# Tuning a nanobody against ThiS

The target is the sulfur carrier protein ThiS.

Target sequence: MTITVLVNGERRALEDPVELGALVARFTSAPSGVAAALNETVVPRSRWAATRLAEGDRVEILTAVQGG

Starting nanobody, numbered sequentially rather than by an antibody scheme: QVQLQESGGGLVQAGESLRLSCAASGGISSIKIMGWFRQAPGKEREFVASIYLRIGYTYAMDFVKGRFTISRDNSKNTLYLQMNSLKPEDTAVYYCAAGNTNILELSPSLVDYWGQGTQVTVSS

The two are predicted to dock like this:
Amino acid sequence: MTITVLVNGERRALEDPVELGALVARFTSAPSGVAAALNETVVPRSRWAATRLAEGDRVEILTAVQGG
Amino acid sequence: QVQLQESGGGLVQAGESLRLSCAASGGISSIKIMGWFRQAPGKEREFVASIYLRIGYTYAMDFVKGRFTISRDNSKNTLYLQMNSLKPEDTAVYYCAAGNTNILELSPSLVDYWGQGTQVTVSS
């Protein structure tokens, strides 16, 4: 079962259930310097594992430095 | 195309404050992030702070953290840099910058549009 979300403006299909922390880990391996927002609200790193994603959610993943 | 015009620079004494403005015009829908760079005499242009426009998320380098605040107006066409507790080492030409990236600590290679710069001079 999959859901579709926007990640940095691009559609991504994810296996439901999925939390924000798992999505961030797929997007970047950086151990720090990463910010994530769900539906235009910043989610603190301490809450990423508890933040479940749903169909149509909009996620922005921002990194402090270019990952290459 | 996007045009950026800075204002608000000037001469101040150490410990004082200045507020820089950057007016953006043109095809601004292509911009994800705006920020400020500075260039002191004899030095390379260095990144100061940025704001990711969609969500208003700000990022600032440690050397200005707690003293400088980046923000934008409600129309989102004007970027600000509030500079408090200014020091002589903050003396530089300050440049407004804009880009299409999710990287918060901009490098010049990630900047698509530059302003012409505004001089800030802090005397002791």
């Amino acid at each position: 079962m999959t859901i579709t979300v926007l990640v940095n403006g691009e559609r991504r299909a994810l296996e439901d259930p999925v939390e924000l922390g798992a999505l961030v880990a797929r997007f970047t391996s950086a151990p720090s310097g990463v910010a994530a927002a769900l539906n235009e609200t910043v989610v603190p790193r301490s809450r990423w594992a508890a933040t479940r994603l749903a169909e149509g959610d909009r996620v922005e993943i921002l990194t402090a430095v270019q990952g290459g | 195309q996007v045009q950026l015009q800075e204002s608000g620079g000037g001469l101040v004494q150490a410990g004082e404050s200045l507020r820089l403005s950057c007016a953006a015009s043109g095809g601004i829908s292509s911009i994800k992030i705006m920020g400020w760079f500075r260039q002191a005499p004899g030095k390379e242009r260095e990144f100061v702070a940025s704001i990711y426009l969609r969500i208003g998320y700000t990022y600032a380098m440690d050397f200005v953290k707690g003293r400088f605040t980046i923000s934008r107006d409600n129309s989102k066409n004007t970027l600000y840099l509030q500079m408090n507790s200014l020091k002589p080492e903050d003396t530089a030409v300050y440049y407004c910058a804009a880009g299409n990236t999710n990287i918060l600590e901009l490098s010049p290679s990630l900047v698509d549009y530059w302003g012409q710069g505004t001089q800030v001079t802090v005397s002791s």

Every structure and change in binding described here is a computed prediction, not a measurement.

## 1. N102Y

Binder residue N102, in the CDR3 loop, hydrogen-bonds to target N8, touches target L62 and pairs backbone to backbone with target T63. Swapping in N102Y is predicted to give a stronger binder. This candidate becomes the parent, the best design so far, on which further substitutions are made.

Y102 keeps the same partners, but its hydrogen bond to target N8 now goes to that residue's backbone. The ring probably offers a broader packing surface while still carrying a polar tip.

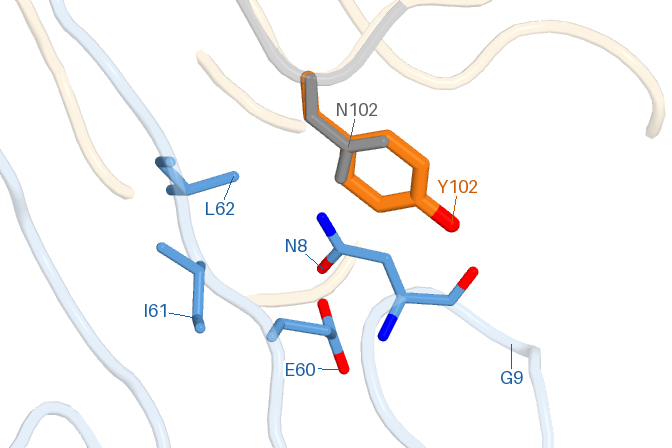
N102Y beside target N8, E60 and L62, with the old side chain gray, the new one orange and target residues blue. Only one of the repeated predictions is pictured each time, with dashes for its possible hydrogen bonds; the discussion ignores those that don't recur across predictions.

## 2. Y52E + Y57W + Y59L

These tyrosines belong to the binder's CDR2. Y52 hydrogen-bonds to target E60 and touches L62, Y57 covers target A35, V42 and L62, and Y59 rests on target A64. The predicted effect on binding, judged against the parent, is a large reduction.

No reliable pose emerges, so contacts cannot explain the loss. A glutamate near target E60 could be repelled, and tryptophan may be too bulky, but neither is tested alone.

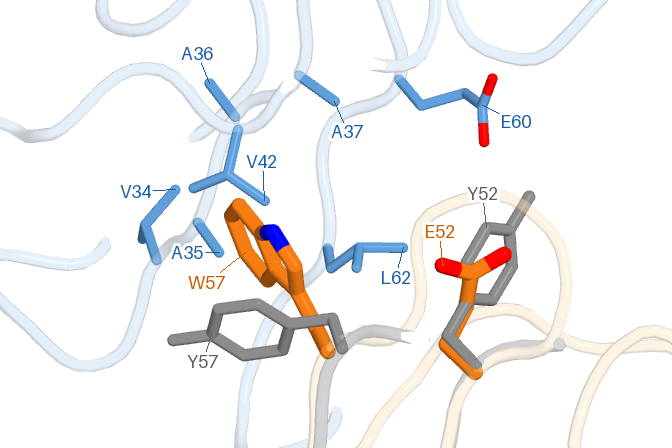
Y52E and Y57W laid onto the parent's pose, near target A35, V42, E60 and L62.

## 3. Y59V + Y102L + L104M

Binder Y59 touches target A64, and Y102 meets target N8 and L62. L104, in CDR3, lies against target L62 and T63 and bonds to the latter's backbone. With these substitutions, the complex is expected to form far less readily.

V59 still reaches target A64, but L102 has no hydrogen bond to target N8, and M104 trades target L62 for A64. Binder I103 also loses target Q66, and E105 loses its backbone bond to target A64, suggesting that this whole stretch of CDR3 sits less well.

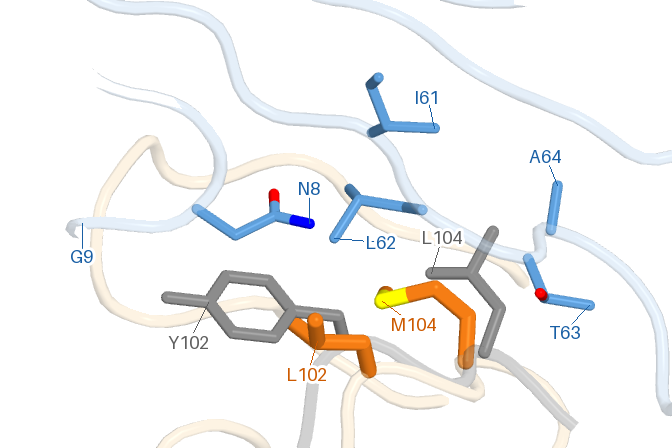
Y102L and L104M with target N8, L62, T63 and A64.

## 4. Y52F

This substitution removes the hydroxyl from binder Y52, which hydrogen-bonds to target E60 and leans on L62. Swapping in Y52F leaves an about equally good binder in the prediction, and the parent stays.

F52 touches both target residues without the hydrogen bond. The ring seems to be the useful part, perhaps because an exposed hydrogen bond gains little over bonding to water.

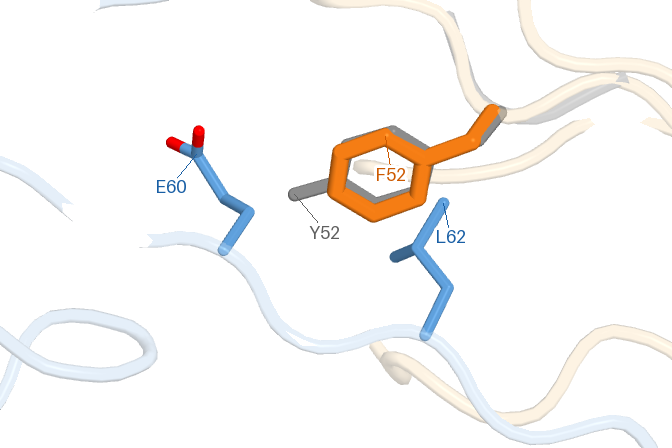
Y52F next to target E60 and L62.

## 5. Y57R

Binder Y57 lies over target A35, V42 and L62, all nonpolar. The computed effect of Y57R on binding is a large reduction.

R57 keeps target A35 and L62 but loses V42. Binder I55 picks up target V42 and L62, while E105 loses target V65. A flexible, charged side chain is probably a poor replacement for a flat ring on this hydrophobic patch.

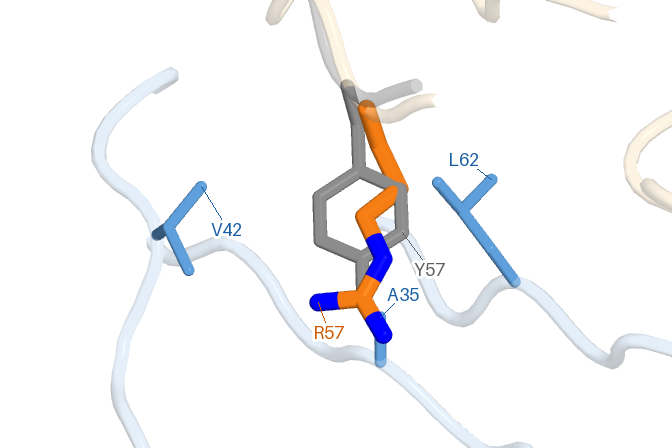
Y57R with target A35, V42 and L62.

## 6. Y102T + E105L

Binder Y102 engages target N8 and L62, while E105, further along CDR3, touches target V65 and bonds backbone to backbone with A64. If the binder takes both substitutions, the modelled complex forms much less readily.

L105 preserves the glutamate's contacts. T102 holds on to target L62 and T63 but no longer reaches N8, making the shorter side chain at 102 the likelier cause, though it is not isolated.

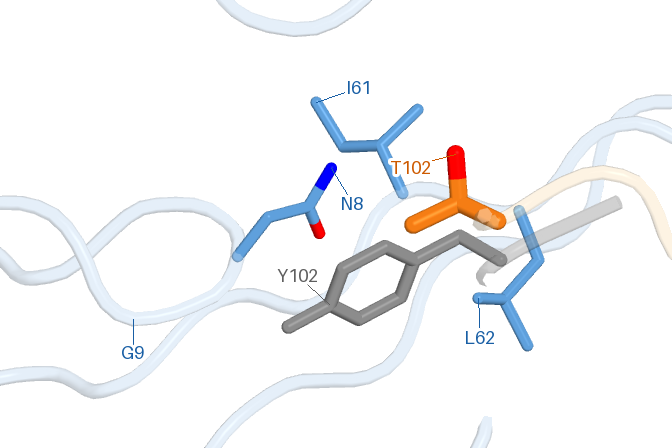
Y102T near target N8, G9 and L62.

## 7. I55N + Y102T

In the parent, CDR2 residue I55 touches target E40, and Y102 spans target N8 and L62. Swapping in this pair is predicted to leave a much weaker binder.

The candidate cannot be placed on the target with confidence. Both substitutions remove nonpolar surface, a plausible cost, but there are no dependable contacts to support that reading.

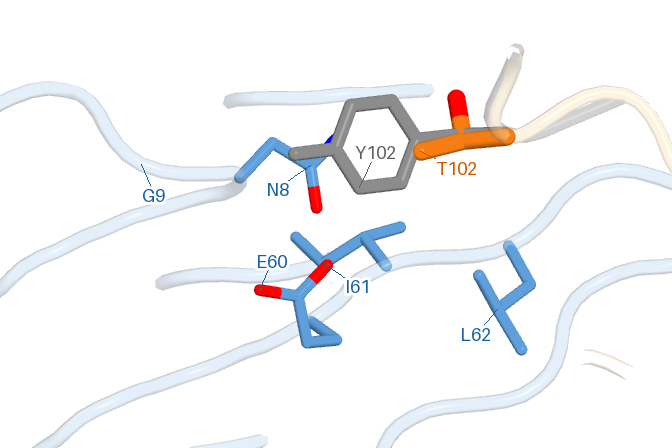
Y102T with target N8, E60 and L62.

## 8. R54M

Binder R54, in CDR2, forms salt bridges with target E40 and E60. Judged against the parent, the predicted effect of R54M is roughly neutral, and it is not carried forward here.

M54 lies against both glutamates without pairing charges, while binder Y52 loses its packing against target E60 and Y57 loses target V42. The salt bridges apparently add little overall, as is common where water competes for charged groups.

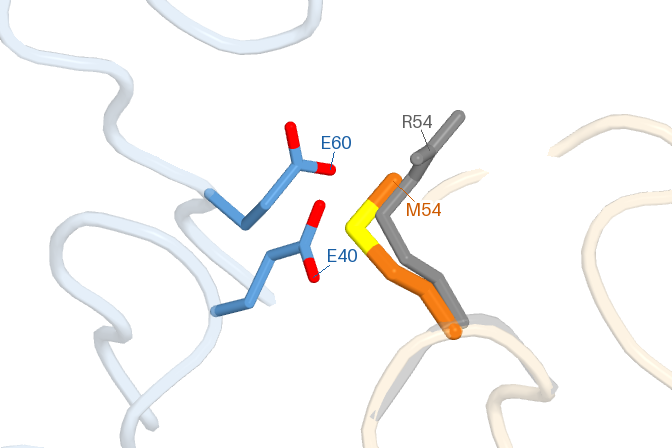
R54M beside target E40 and E60.

## 9. Y52F + R54M + S109E

Binder Y52 hydrogen-bonds to target E60, R54 pairs with target E40 and E60, and S109 in CDR3 has no consistent target contact. With all three substitutions, the complex is predicted to form more readily, and this candidate becomes the parent.

F52 rests on target L62 and M54 on target E40 and E60, while E109 finds no steady partner. The contacts do not explain the gain. Two individually neutral substitutions may cooperate, or E109 may act indirectly.

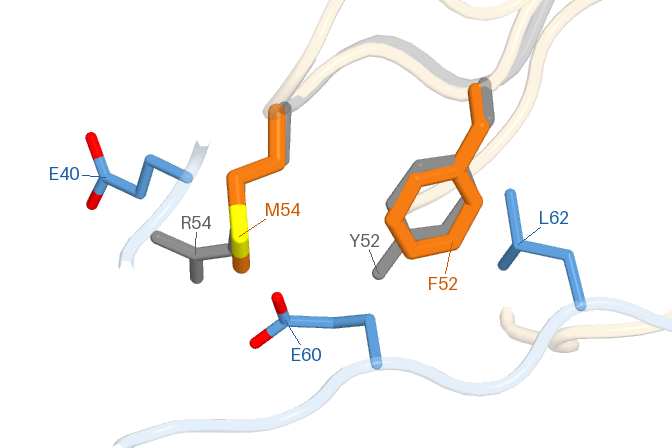
Y52F and R54M with target E40, E60 and L62.

## 10. F52M + I55V + Y102N

In the new parent, F52 touches target L62, I55 touches target A37 and E40, and Y102 meets target N8 and L62. Swapping in these substitutions yields a far weaker predicted binder.

There is no trustworthy pose to inspect. Removing two rings from around target L62 may cost too much packing, but the share of each substitution is unknown.

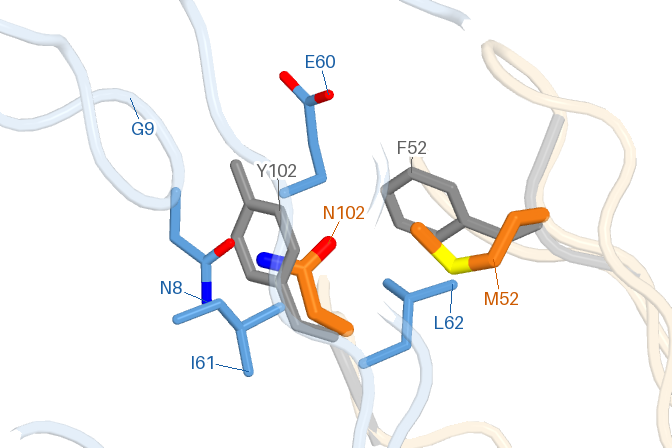
F52M and Y102N laid onto the parent's pose, near target N8, E60 and L62.

## 11. F52L + Y102V + I103V

Binder F52 and Y102 share target L62, with Y102 also bonding to target N8. I103, in CDR3, lies along target V65 and Q66. The computed effect on binding is a steep reduction.

The binder's placement is again uncertain. Every replacement is hydrophobic but smaller, which suggests that greasiness alone cannot make up for lost shape and reach.

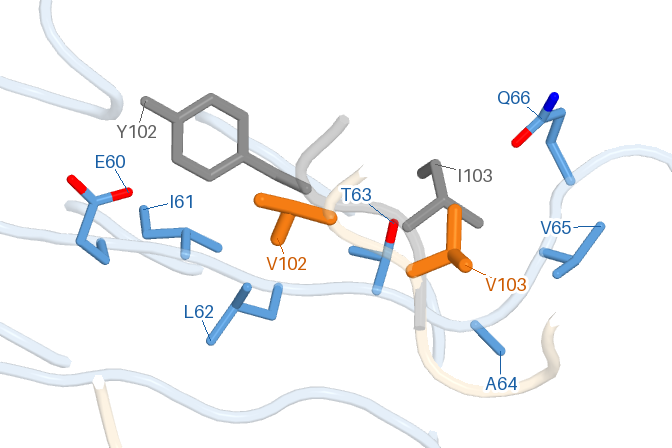
Y102V and I103V beside target L62, T63, V65 and Q66.

## 12. M54R + Y102N + D112L

Binder M54 touches target E40 and E60, Y102 bonds to the backbone of target N8, and D112 in CDR3 makes no lasting contact. After these substitutions, the complex is expected to form about as readily, so the parent is kept.

R54 touches only target E40, and L112 has no steady partner. N102 hydrogen-bonds to target N8, E60 and the I61 backbone, while binder K32 takes up the target N8 backbone. This polar network may compensate for the missing ring.

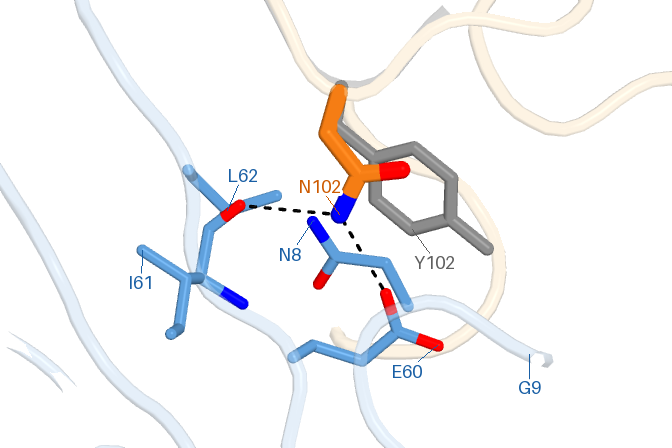
Y102N among target N8, E60, I61 and L62.

## 13. F52Y + Y57F + Y102N

All three binder rings touch target L62, with Y57 also on target A35 and Y102 on target N8. Swapping in this set is predicted to leave a much weaker binder.

Y52 regains its bond to target E60, and F57 keeps the tyrosine's contacts. N102 still touches target N8 and L62 but lacks the network seen in candidate 12, so the ring's loss may go uncompensated. The missing hydroxyl at 57 could also matter.

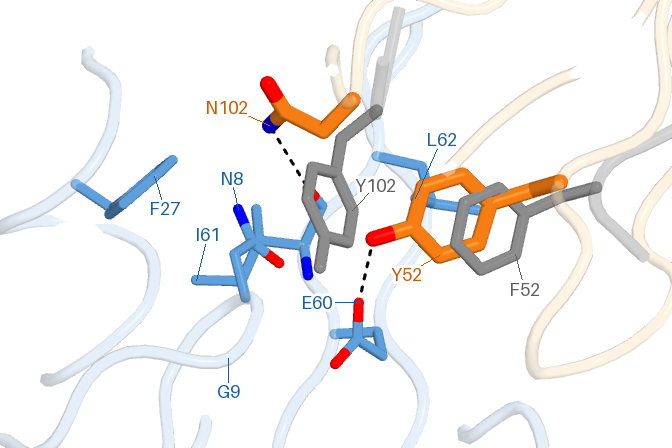
F52Y and Y102N with target N8, E60 and L62.

## 14. F52S + I55F + Y102H

Binder F52 sits on target L62, I55 on target A37 and E40, and Y102 on target N8 and L62. Relative to the parent, the modelled effect on binding is a large reduction.

S52 still touches target L62, and F55 spreads over target A35 to A37, V42, E60 and L62. H102 bonds to target E60 but gives up L62 and the N8 backbone bond, and neighbouring contacts shift. The bulky F55 may be rearranging the interface, and its added contacts do not rescue the candidate.

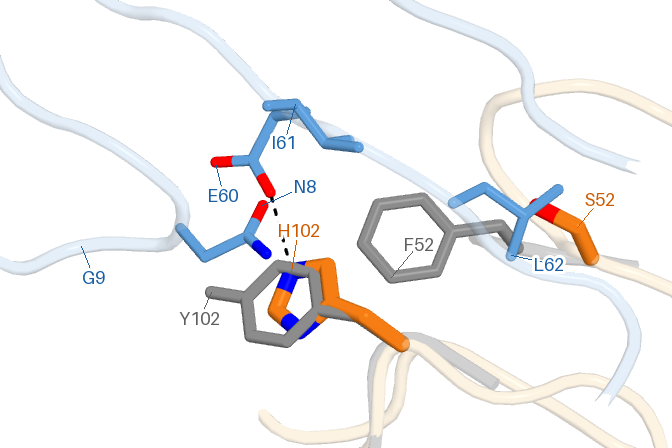
F52S and Y102H near target N8, E60 and L62.

## 15. Y102F

Binder Y102 hydrogen-bonds to the target N8 backbone and presses against target N8 and L62. If it loses just its hydroxyl through Y102F, the complex is predicted to form less readily.

F102 retains the packing and the backbone pairing with target T63, but the bond to N8 is gone. That bond probably contributes, in contrast to the one removed by the same chemical change at position 52.

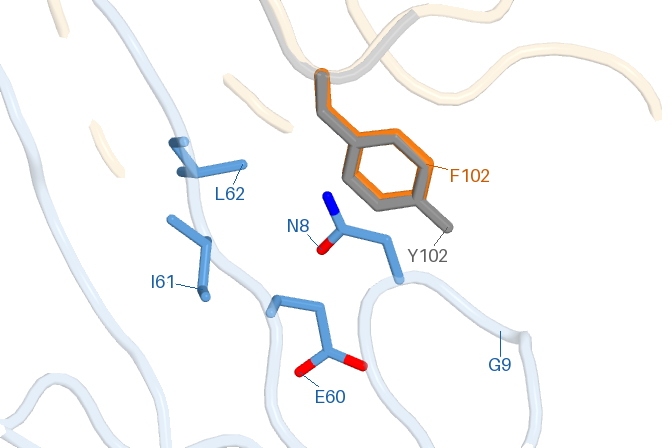
Y102F beside target N8, G9 and L62.

## 16. I55V + E105Q

Binder I55 touches target A37 and E40, while E105 touches target V65 and pairs with the A64 backbone. Swapping in I55V + E105Q gives a stronger predicted binder, which becomes the parent.

V55 keeps target E40 and exchanges A37 for V42, while Q105 makes the same contacts as before. The smaller valine may fit better, or removing a charge at 105 may help, but the two cannot be separated.

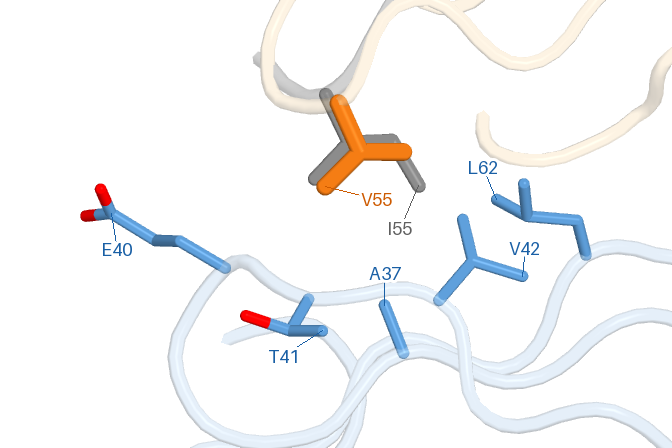
I55V with target A37, E40 and V42.

## 17. Y102R

In this parent, Y102 lies against target E60 as well as N8 and L62. The predicted effect of Y102R on binding is a sharp reduction.

R102 keeps the bond to the target N8 backbone, also bonds to its side chain and forms a salt bridge with target E60, which binder F52 stops touching. These mostly attractive contacts do not account for the result. Confining a flexible, charged chain and stripping away its water may cost more than they return.

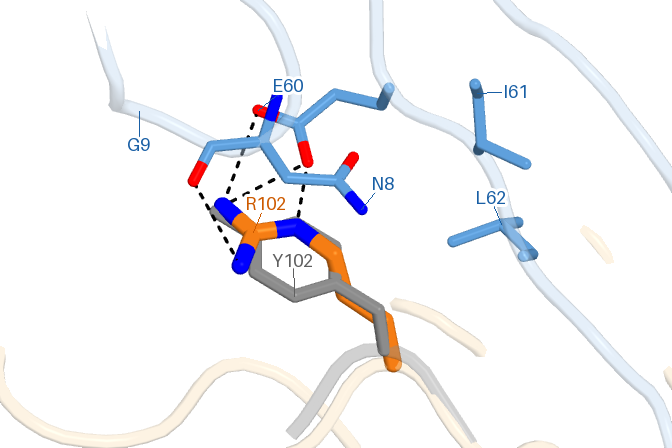
Y102R among target N8, E60 and L62.

## 18. Y102I + L104A

Binder Y102 and L104 both touch target L62 and pair with the T63 backbone, and Y102 also reaches target N8 and E60. With both replaced, the complex is expected to form far less readily.

No convincing pose is found. The backbone bonds remain chemically possible, but they may depend on the larger side chains to hold the loop in place.

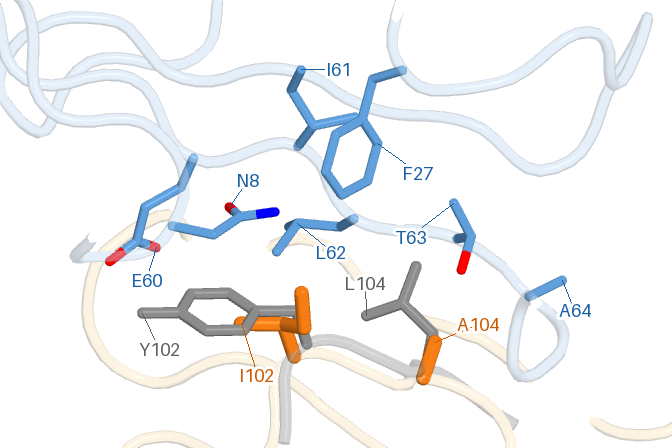
Y102I and L104A near target N8, E60, L62 and T63.

## 19. M54A + I103Y + L110V

Binder M54 touches target E40 and E60, I103 touches target V65 and Q66, and L110 in CDR3 only grazes target Q66. Swapping in these substitutions is predicted to leave a far weaker binder.

Neither A54 nor V110 keeps a steady contact, and Y103 trades target Q66 for T63 while retaining V65. Lost reach at 54 and excess bulk at 103 are both plausible causes.

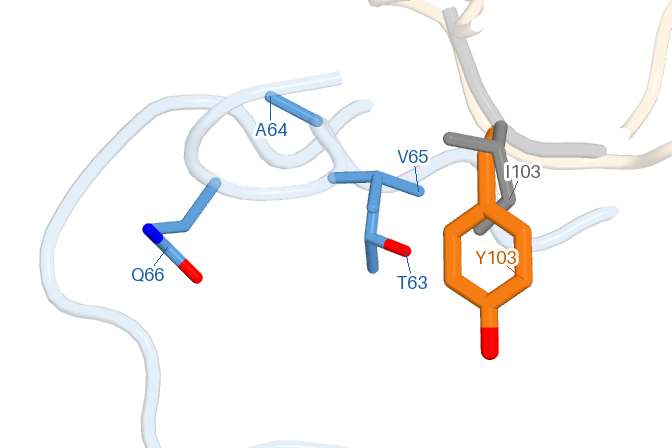
I103Y alongside target T63, V65 and Q66.

## What ThiS wants from a binder

The best design is candidate 16, which carries Y52F + R54M + I55V + N102Y + E105Q + S109E and is predicted to bind far better than the starting nanobody.

Final sequence: QVQLQESGGGLVQAGESLRLSCAASGGISSIKIMGWFRQAPGKEREFVASIFLMVGYTYAMDFVKGRFTISRDNSKNTLYLQMNSLKPEDTAVYYCAAGNTYILQLSPELVDYWGQGTQVTVSS

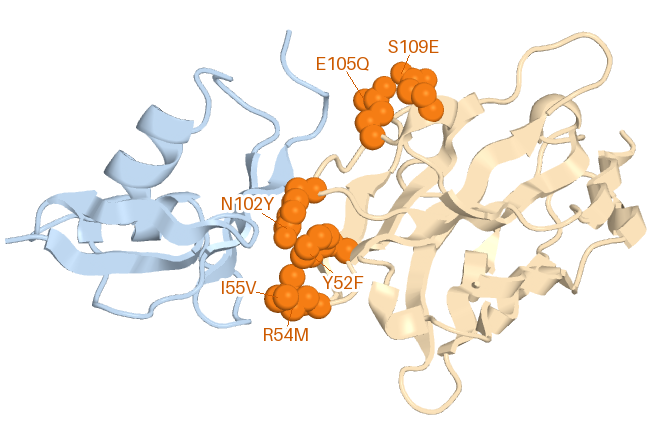
The final complex, with the target pale blue, the binder pale orange and side chains that differ from the start as orange spheres.

The predictions favor a CDR3 whose positions 102, 104 and 105 pair with the backbone of target T63 and A64. Tyrosine is preferred at 102, probably because it combines a ring against target L62 with a hydroxyl that reaches the N8 backbone. Asparagine keeps pace only in one combination, where it gains a polar network. The favored designs retain hydrophobic I103 against target V65 and Q66, and L104 against target L62 and T63, although neither is varied alone.

In CDR2, the predictions favor aromatic rings at 52 and 57, covering the patch formed by target A35, V42 and L62, with Y59 retained against target A64. The hydroxyl at 52 is dispensable. Position 54 accepts a long side chain, charged or not, beside target E40 and E60. A compact valine suits 55, at least alongside Q105.

The predictions argue against arginine at 57 or 102, against removing the hydroxyl at 102, and against shrinking several packing side chains together. They give little reason to pursue salt bridges with the target's glutamates, especially at the expense of a well-seated ring.